Biochemist: What catches my eye on this target, a sulfurtransferase from Fredinandcohnia sp. SECRCQ15, is a histidine in a loop, with several residues of a nanobody gathered around it. The two sequences, each numbered straight along its chain, are these.
Target: MSNTVVLDIREYNIDVNHNESDLRIPFSYLKRFNQEIPNEKLHVIANDHLELNLGIRFLLSKGYHIASYQISNCPCRGKK
Starting binder: QVQLQESGGGLVQSGGSLRLSCAASRNISSFYLMGWYRQAPGNQRELVASIFNDDSIEYVDSVKGRFTISRDIAENTVYLQMNSLNPEDTAVYYCKGLIKHLVIQRNYWGKGTQVTVSS

In silico complex, binder last:
């Protein structure tokens, strides 16, 4: 199904490969900008399990559908 | 709200050339980068070339010296000149545009154009 949106919520200070996602909204900005997320199934990319769990809980509280997720530790900044 | 339309694909003999075009529905200077990706059957989509809004350019190693990415802001179009084509270049080629707005990043993709290189 071509309507699964890859959403990257890794924090602003994480240098990510922009090609990994359709939409990036850093976790700390989700409350402000969740309206930018299309009403589609989501695949969530997070930096660690804490970020993922908090992000998924927020997205579910807003009624989004989480199809899948992954943890991606980018070595770019190396600080997480 | 952004549309990207590729054209210029087709069938070409090994050693031949093709020029791909990607017409955008908005001013291409507003993209942080535009680029070309390709996907052969059974493979993941891979980067071919990118051109950034400051005109810096990146290529995947396998196309360096053979492919040239460029853009024409007045025509609102990004190009990929493909020379010295070989059968391994056979793929669907996709145009991509990345917009960065505040902290939000969004990718836009074209529908793709088929490039087939016969031996």
């Amino acid at each position: 199904m071509s309507n699964t949106v890859v959403l990257d919520i890794r924090e602003y200070n994480i240098d990510v490969n922009h090609n990994e996602s359709d939409l990036r909204i850093p976790f700390s900005y989700l409350k402000r900008f969740n309206q930018e997320i299309p009403n589609e199934k989501l695949h969530v990319i997070a930096n660690d399990h804490l970020e993922l769990n908090l992000g998924i809980r927020f997205l579910l509280s807003k009624g989004y559908h989480i199809a899948s997720y992954q943890i991606s530790n980018c070595p770019c900044r190396g600080k997480k | 709200q952004v549309q990207l339309q590729e054209s210029g694909g087709g069938l070409v003999q090994s050693g031949g050339s093709l020029r791909l075009s990607c017409a955008a529905s908005r001013n291409i200077s507003s993209f942080y980068l535009m680029g070309w990706y390709r996907q052969a059957p059974g493979n993941q989509r891979e980067l071919v070339a990118s051109i950034f809004n400051d005109d810096s350019i990146e290529y995947v190693d396998s196309v360096k010296g053979r492919f040239t990415i460029s853009r024409d802001i007045a025509e609102n179009t990004v190009y990929l000149q493909m020379n010295s084509l070989n059968p391994e270049d056979t793929a669907v080629y996709y145009c991509k545009g990345l917009i960065k707005h505040l902290v939000i990043q969004r990718n836009y993709w074209g529908k793709g154009t088929q490039v087939t290189v016969s031996s």

Structural biologist: That histidine is the target's H18. In the starting model, the binder's L33 and L98 pack on it and K96 hydrogen-bonds to it. The rest of CDR3 runs along the target past L23, R24 and I25 to F33 and E36. All of this is computed, not measured: structures come from a prediction model, and each effect from comparing its interface scores. The starting binder is the first template, replaced only when a variant is predicted to be better.

Biochemist: Take L33→Y, V103→W and Q105→N together. L33 packs on H18, V103 on Y12, P26 and Y29, and Q105 on R24, with a backbone hydrogen bond there too. What happens to affinity for the target?

Structural biologist: Affinity is predicted to fall sharply, so the template stays. The model settles on no reliable bound arrangement, so there are no new contacts to read. Added bulk at 33 and 103 may be hard to fit, but the three can't be separated.

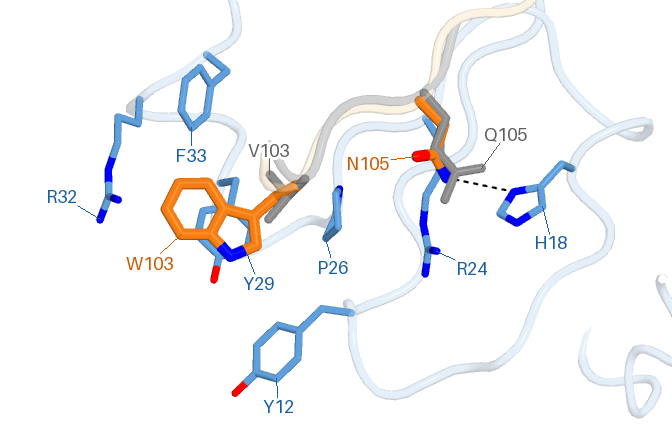
Close-up of V103→W and Q105→N, old side chains gray, new ones orange, and target residues including R24, P26 and Y29 blue. Here and below, any dashes link polar atoms that lie close in one sampled model; the text follows the consensus of the predictions, so the two can differ.

Biochemist: Next, L98→Y, L102→S and I104→V. L98 packs on H18, L102 on F33, and I104 on I25 and F33. Would the binder bind better or worse?

Structural biologist: Neither; predicted binding is about the same, and the template is unchanged. Y98 still packs on H18 and V104 still covers I25 and F33. S102 loses F33 and only comes near Y12, while V103 loses P26. Perhaps the contacts kept at 98 and 104 offset those losses.

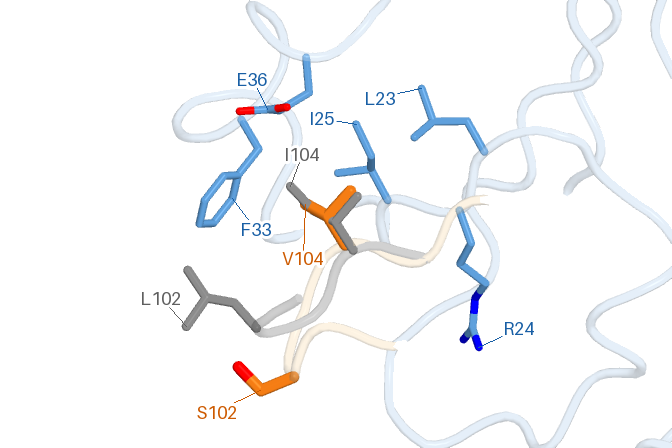
Close-up of I104→V and L102→S, with target residues I25 and F33 among those drawn.

Biochemist: Now two arginines, L102→R and N107→R. L102 packs on F33. N107's side chain hydrogen-bonds to the backbone of H18 and S21, and its own backbone pairs with that of D22. Is this variant predicted to bind less well than the template?

Structural biologist: Yes, weaker binding is predicted, and neither arginine is kept. No dependable pose emerges. A likely factor is that arginine is much larger than asparagine and can't simply take over its hydrogen bonds, though L102→R may contribute.

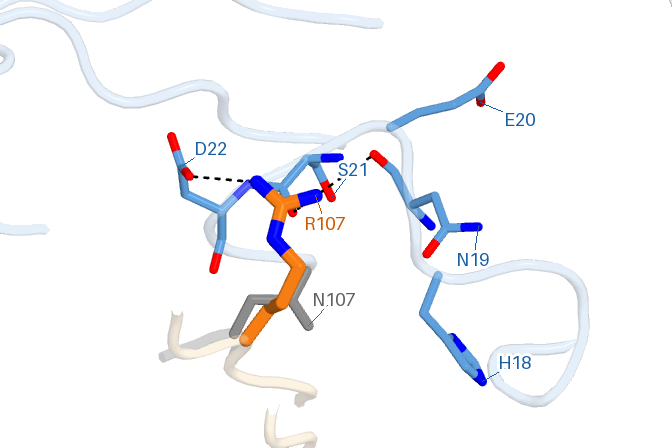
Close-up of N107→R beside target residues H18, N19, E20, S21 and D22.

Biochemist: Consider L33→T, I104→H and N107→H, which alter the contacts with H18, with I25 and F33, and with the H18–D22 loop. Is the interaction likely to be reinforced?

Structural biologist: No, the prediction is that it is badly undermined, and the template stands. Again the modelled complex is too uncertain to read. Histidine is more polar than isoleucine, which suits I25 and F33 poorly; that is an inference, and the other two replacements could matter as much.

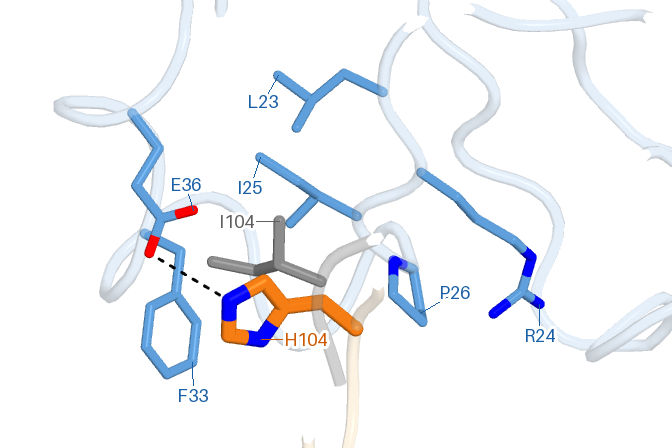
Close-up of I104→H, with target residues I25, F33 and E36 among those drawn.

Biochemist: What happens to affinity when I104→P and N107→L are introduced, at the same I25/F33 contact and the same loop?

Structural biologist: It is predicted to drop a long way, so neither is carried forward. The model gives no trustworthy placement. Leucine can't make the side-chain hydrogen bonds that asparagine does, which probably hurts, but the proline's share is unknown.

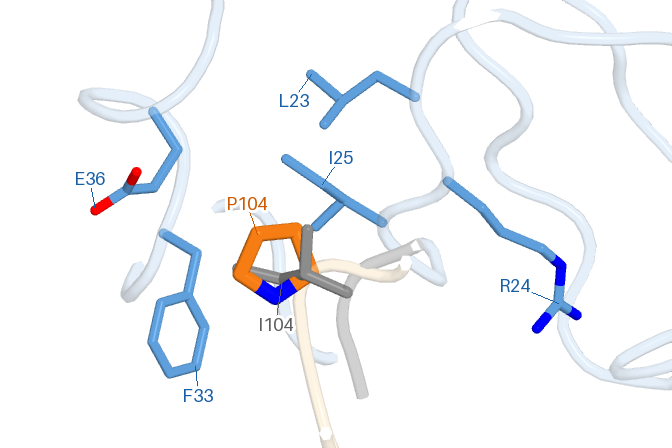
Close-up of I104→P beside target residues L23, R24, I25, F33 and E36.

Biochemist: Then L102→G with R106→A. L102 packs on F33; R106 packs on L23 and its side chain hydrogen-bonds to the backbone of E36. Better or worse?

Structural biologist: Worse, apparently, by the prediction, and the template holds. No firm pose is returned. Alanine is too short and nonpolar to replace arginine's hydrogen bond, a plausible cause, but this pair alone can't say which replacement is responsible.

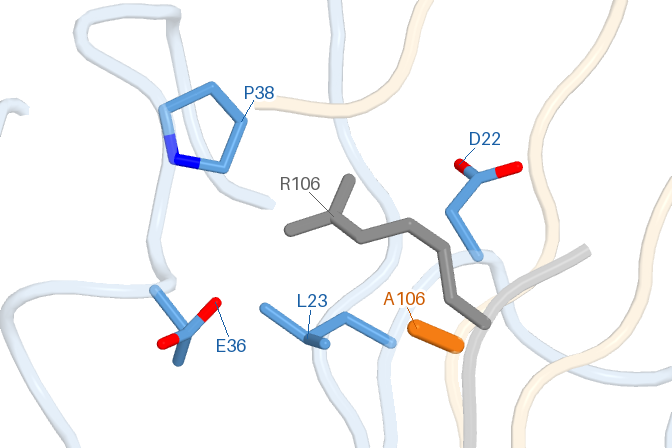
Close-up of R106→A, with target residues D22, L23, E36 and P38.

Biochemist: R106→M on its own keeps some length but drops the charge. Is weaker binding than the template's predicted here?

Structural biologist: Yes, weaker binding is predicted, and R106 remains. The bound arrangement is again unclear. With only one residue changed, the loss belongs to this position: methionine might still pack on L23, but its side chain lacks arginine's charge and hydrogen-bonding groups.

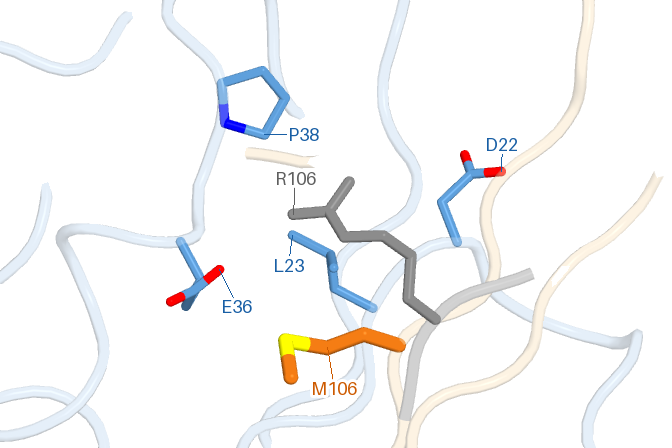
Close-up of R106→M, with target residues D22, L23, E36 and P38.

Biochemist: L98→Q and H101→R come as a pair. L98 packs on H18, while H101 has no steady contact with the target. Is the interaction likely to be reinforced?

Structural biologist: Yes, strongly reinforced, according to the prediction, so Q98 and R101 enter the template. Q98 hydrogen-bonds to the backbone of N17, and R101 forms a salt bridge with E36. The pose also shifts: L33 now packs on N17 and L47 on H18, while K96 trades its bonds to H18 and N19 for one to the backbone of N17, and Y37 loses its bond to N19. The new polar and charged contacts probably help, but their shares can't be divided.

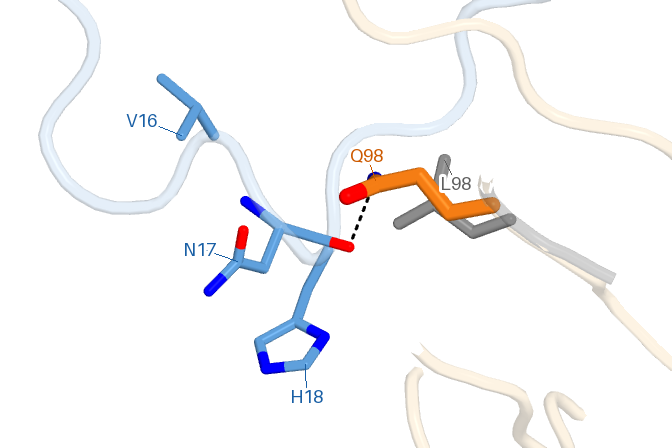
Close-up of L98→Q, with target residues V16, N17 and H18.

Biochemist: On that new template, Q105 packs on V16 and R24, and its backbone pairs with R24's. What happens to affinity with Q105→V alone?

Structural biologist: Affinity is predicted to rise, and V105 is carried forward. It still packs on V16 and keeps the backbone pairing with R24, though its side chain no longer packs there. Y37 gains packing on E20, and E58 on H18. A nonpolar side chain probably suits V16 better than glutamine does.

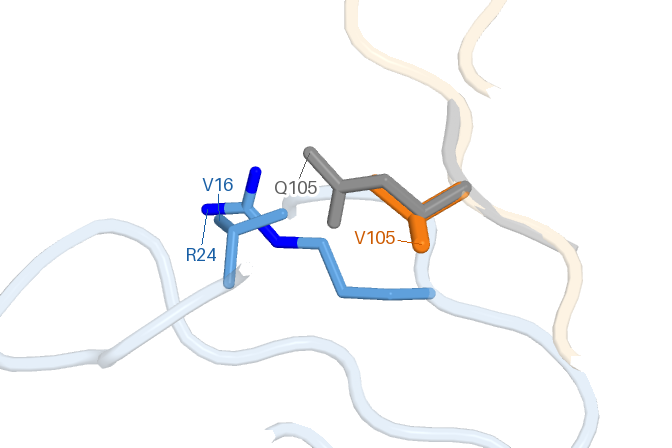
Close-up of Q105→V, with target residues V16 and R24.

Biochemist: I104→V returns, this time alone. I104 now packs on I25, F33 and E36. Better or worse?

Structural biologist: Neither; predicted binding should be similar, so the template keeps I104. V104 touches the same three residues, though N107 loses its side-chain hydrogen bond to that of N19. Both side chains are branched and nonpolar, which likely explains the small effect.

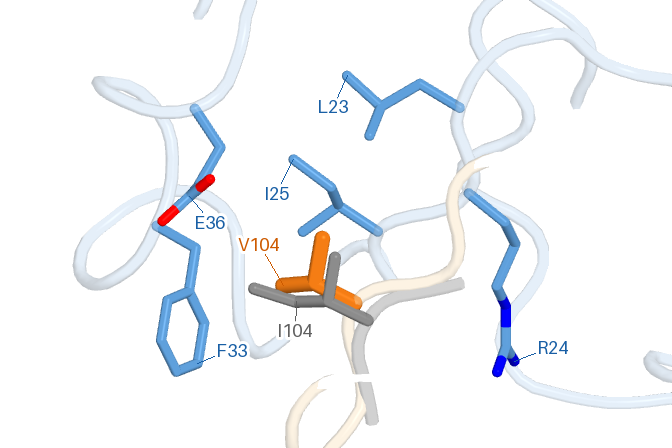
Close-up of I104→V, with target residues I25, F33 and E36 among those drawn.

Biochemist: E58 packs on H18 and hydrogen-bonds to it. Is the E58→L variant predicted to bind less well than the template?

Structural biologist: No, comparable binding is predicted, and E58 stays in the template. L58 leaves H18 and packs on K80. S50 picks up a hydrogen bond to H18, and Q98 and K100 gain bonds at N17, while N107 loses one to N19. These gains may compensate for the lost contact.

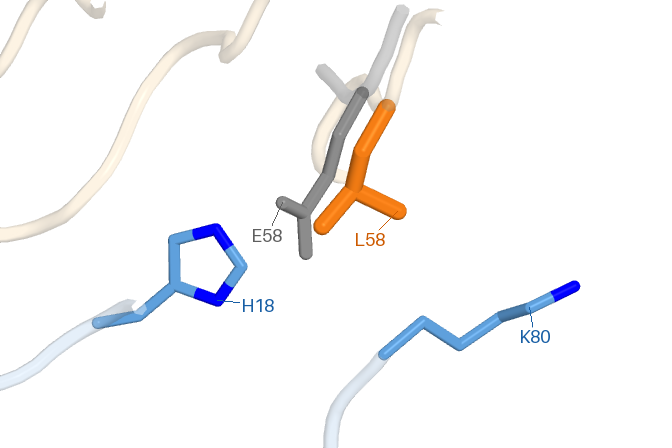
Close-up of E58→L, with target residues H18 and K80.

Biochemist: Now L33→Y, K100→W and N107→T. L33 packs on N17 and K100 on V16. N107's side chain bonds to the backbone of N19 and S21 and to N19's side chain, and its backbone pairs with D22. Is the interaction likely to be reinforced?

Structural biologist: No, it is predicted to be severely undermined, and none of the three is kept. Y33 still packs on N17, but W100 loses V16 and makes only a faint approach to N13. T107 keeps S21 and D22 but loses both bonds to N19. E58 also loses H18, and W109 loses E20. The missing N19 bonds are one likely cause among several.

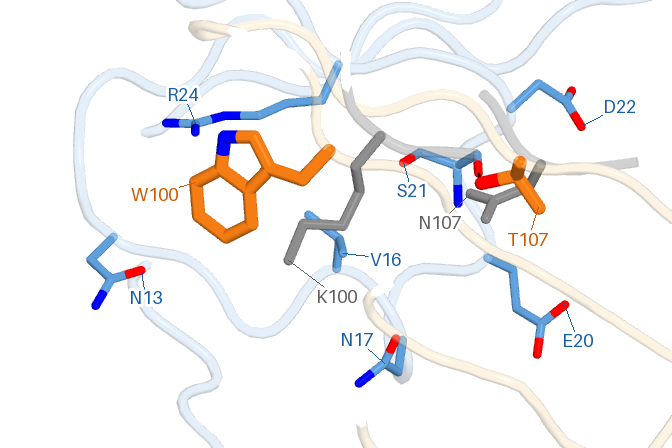
Close-up of N107→T and K100→W, with target residues V16, N17, S21 and D22 among those drawn.

Biochemist: N107→H alone would test that loop directly. What happens to affinity?

Structural biologist: It is predicted to fall sharply, so N107 stays. H107 still bonds to N19's side chain and pairs with D22, but its bonds to the backbone of N19 and S21 give way to packing. Y37, F52 and E58 also lose contacts, with E20, N17 and H18. Histidine's bulkier ring seems a poor stand-in for the compact amide.

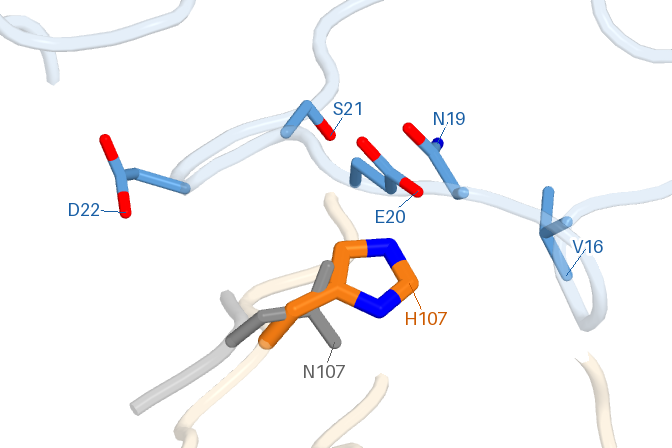
Close-up of N107→H, with target residues V16, N19, E20, S21 and D22.

Biochemist: K100→R, L102→G and V103→P arrive together. K100 packs on V16, L102 on F33, and V103 on P26 and Y29. Better or worse?

Structural biologist: Better, by the prediction, and all three join the template. R100 keeps V16 and adds a hydrogen bond to N17. P103 keeps P26 and Y29 and adds F33, perhaps making up for G102, which touches nothing steadily. V105 also regains packing on R24. Which replacement matters most is unresolved.

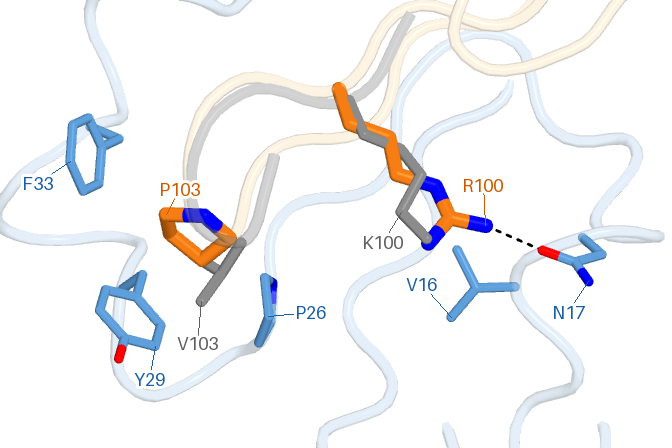
Close-up of V103→P and K100→R, with target residues V16, N17, P26, Y29 and F33.

Biochemist: From there, R100→S, I104→F and R106→G. R100 has the V16 and N17 contacts, I104 packs on I25, F33 and E36, and R106 packs on L23, bonds to E36's backbone and forms a salt bridge with its side chain. Is weaker binding predicted for this variant?

Structural biologist: Yes, far weaker binding is predicted, and the template is unchanged. F104 keeps its contacts and adds L23, but S100 touches nothing steadily and G106 hardly meets D22 or L23. The pose shifts, and L33, Y37 and R45 lose their contacts with N17 and E20. Losing two arginines' polar contacts is the likeliest reason.

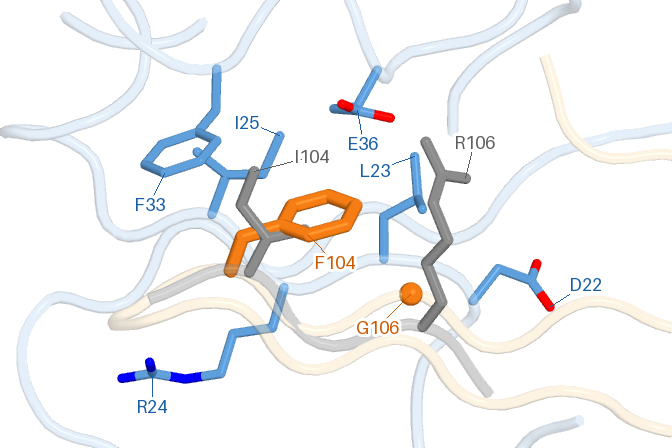
Close-up of I104→F and R106→G, with target residues L23, I25, F33 and E36 among those drawn.

Biochemist: Last, Y32→R, I104→H and N107→S. Y32 only comes near N17; the other two hold the I25/F33/E36 patch and the N19–D22 loop. Is the interaction likely to be reinforced?

Structural biologist: No, it is predicted to be heavily undermined, and nothing is carried forward. No credible pose comes back, so the contacts can't explain the result. A polar histidine among nonpolar neighbors is again a reasonable suspect, but not an isolated one.

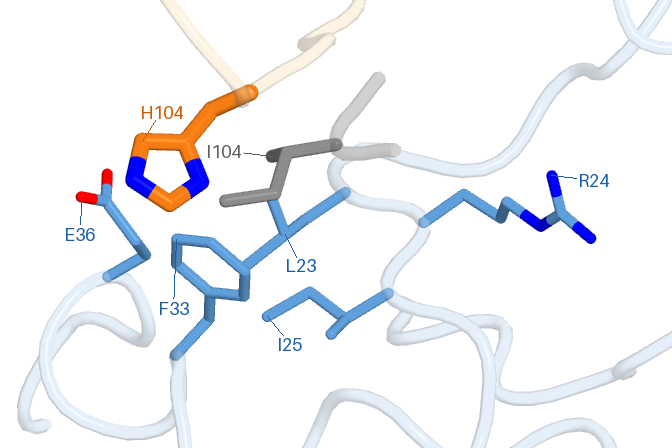
Close-up of I104→H, the variant laid onto the earlier design's pose, with target residues I25, F33 and E36 among those drawn.

Biochemist: So which design stands at the end?

Structural biologist: The template carrying L98→Q, K100→R, H101→R, L102→G, V103→P and Q105→V, predicted to bind far better than the starting binder.
Final binder: QVQLQESGGGLVQSGGSLRLSCAASRNISSFYLMGWYRQAPGNQRELVASIFNDDSIEYVDSVKGRFTISRDIAENTVYLQMNSLNPEDTAVYYCKGQIRRGPIVRNYWGKGTQVTVSS

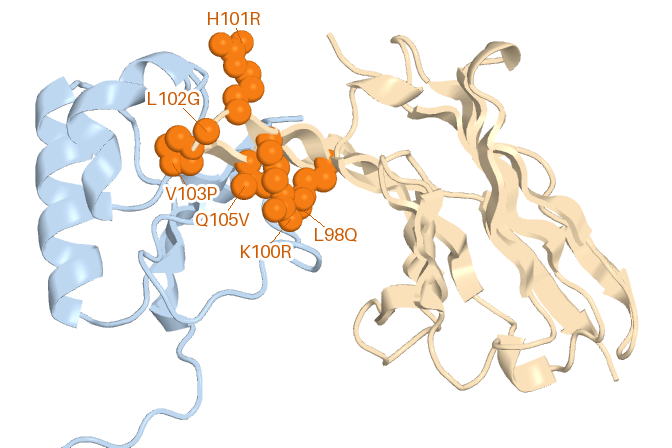
The whole final complex, target pale blue and binder pale orange, with the side chains that differ from the start as orange spheres.

Biochemist: What, then, does this target want from a binder?

Structural biologist: The predictions favor asparagine at 107 above all. Arginine, histidine, leucine, threonine and serine all appear in variants predicted to be weaker, and histidine fails alone. Asparagine's compact amide serves the N19–S21 loop while its backbone pairs with D22.

Position 106 wants arginine, for L23 and E36: methionine alone is predicted to be worse, and the variants with alanine or glycine also lose. Position 104 wants a branched, nonpolar side chain against I25 and F33. Isoleucine and valine look equivalent, while histidine, proline and phenylalanine occur only in losing combinations. At 105, valine is favored over glutamine beside V16.

Biochemist: And the less certain positions?

Structural biologist: Glutamine at 98 and arginine at 101 are favored as a pair, though R101's bridge to E36 is absent from the final model's contacts. Arginine at 100, for V16 and N17, and proline at 103, for P26, Y29 and F33, are favored together with glycine at 102. That glycine also appears in a losing pair, so its own value is unclear. L33 is best left alone, since tyrosine and threonine appear only in losing groups, and position 58 tolerates glutamate or leucine.

What to avoid, by these predictions, is disturbing N107, removing R106's charge, or putting a polar side chain at 104. Whether any of these designs really binds remains unknown.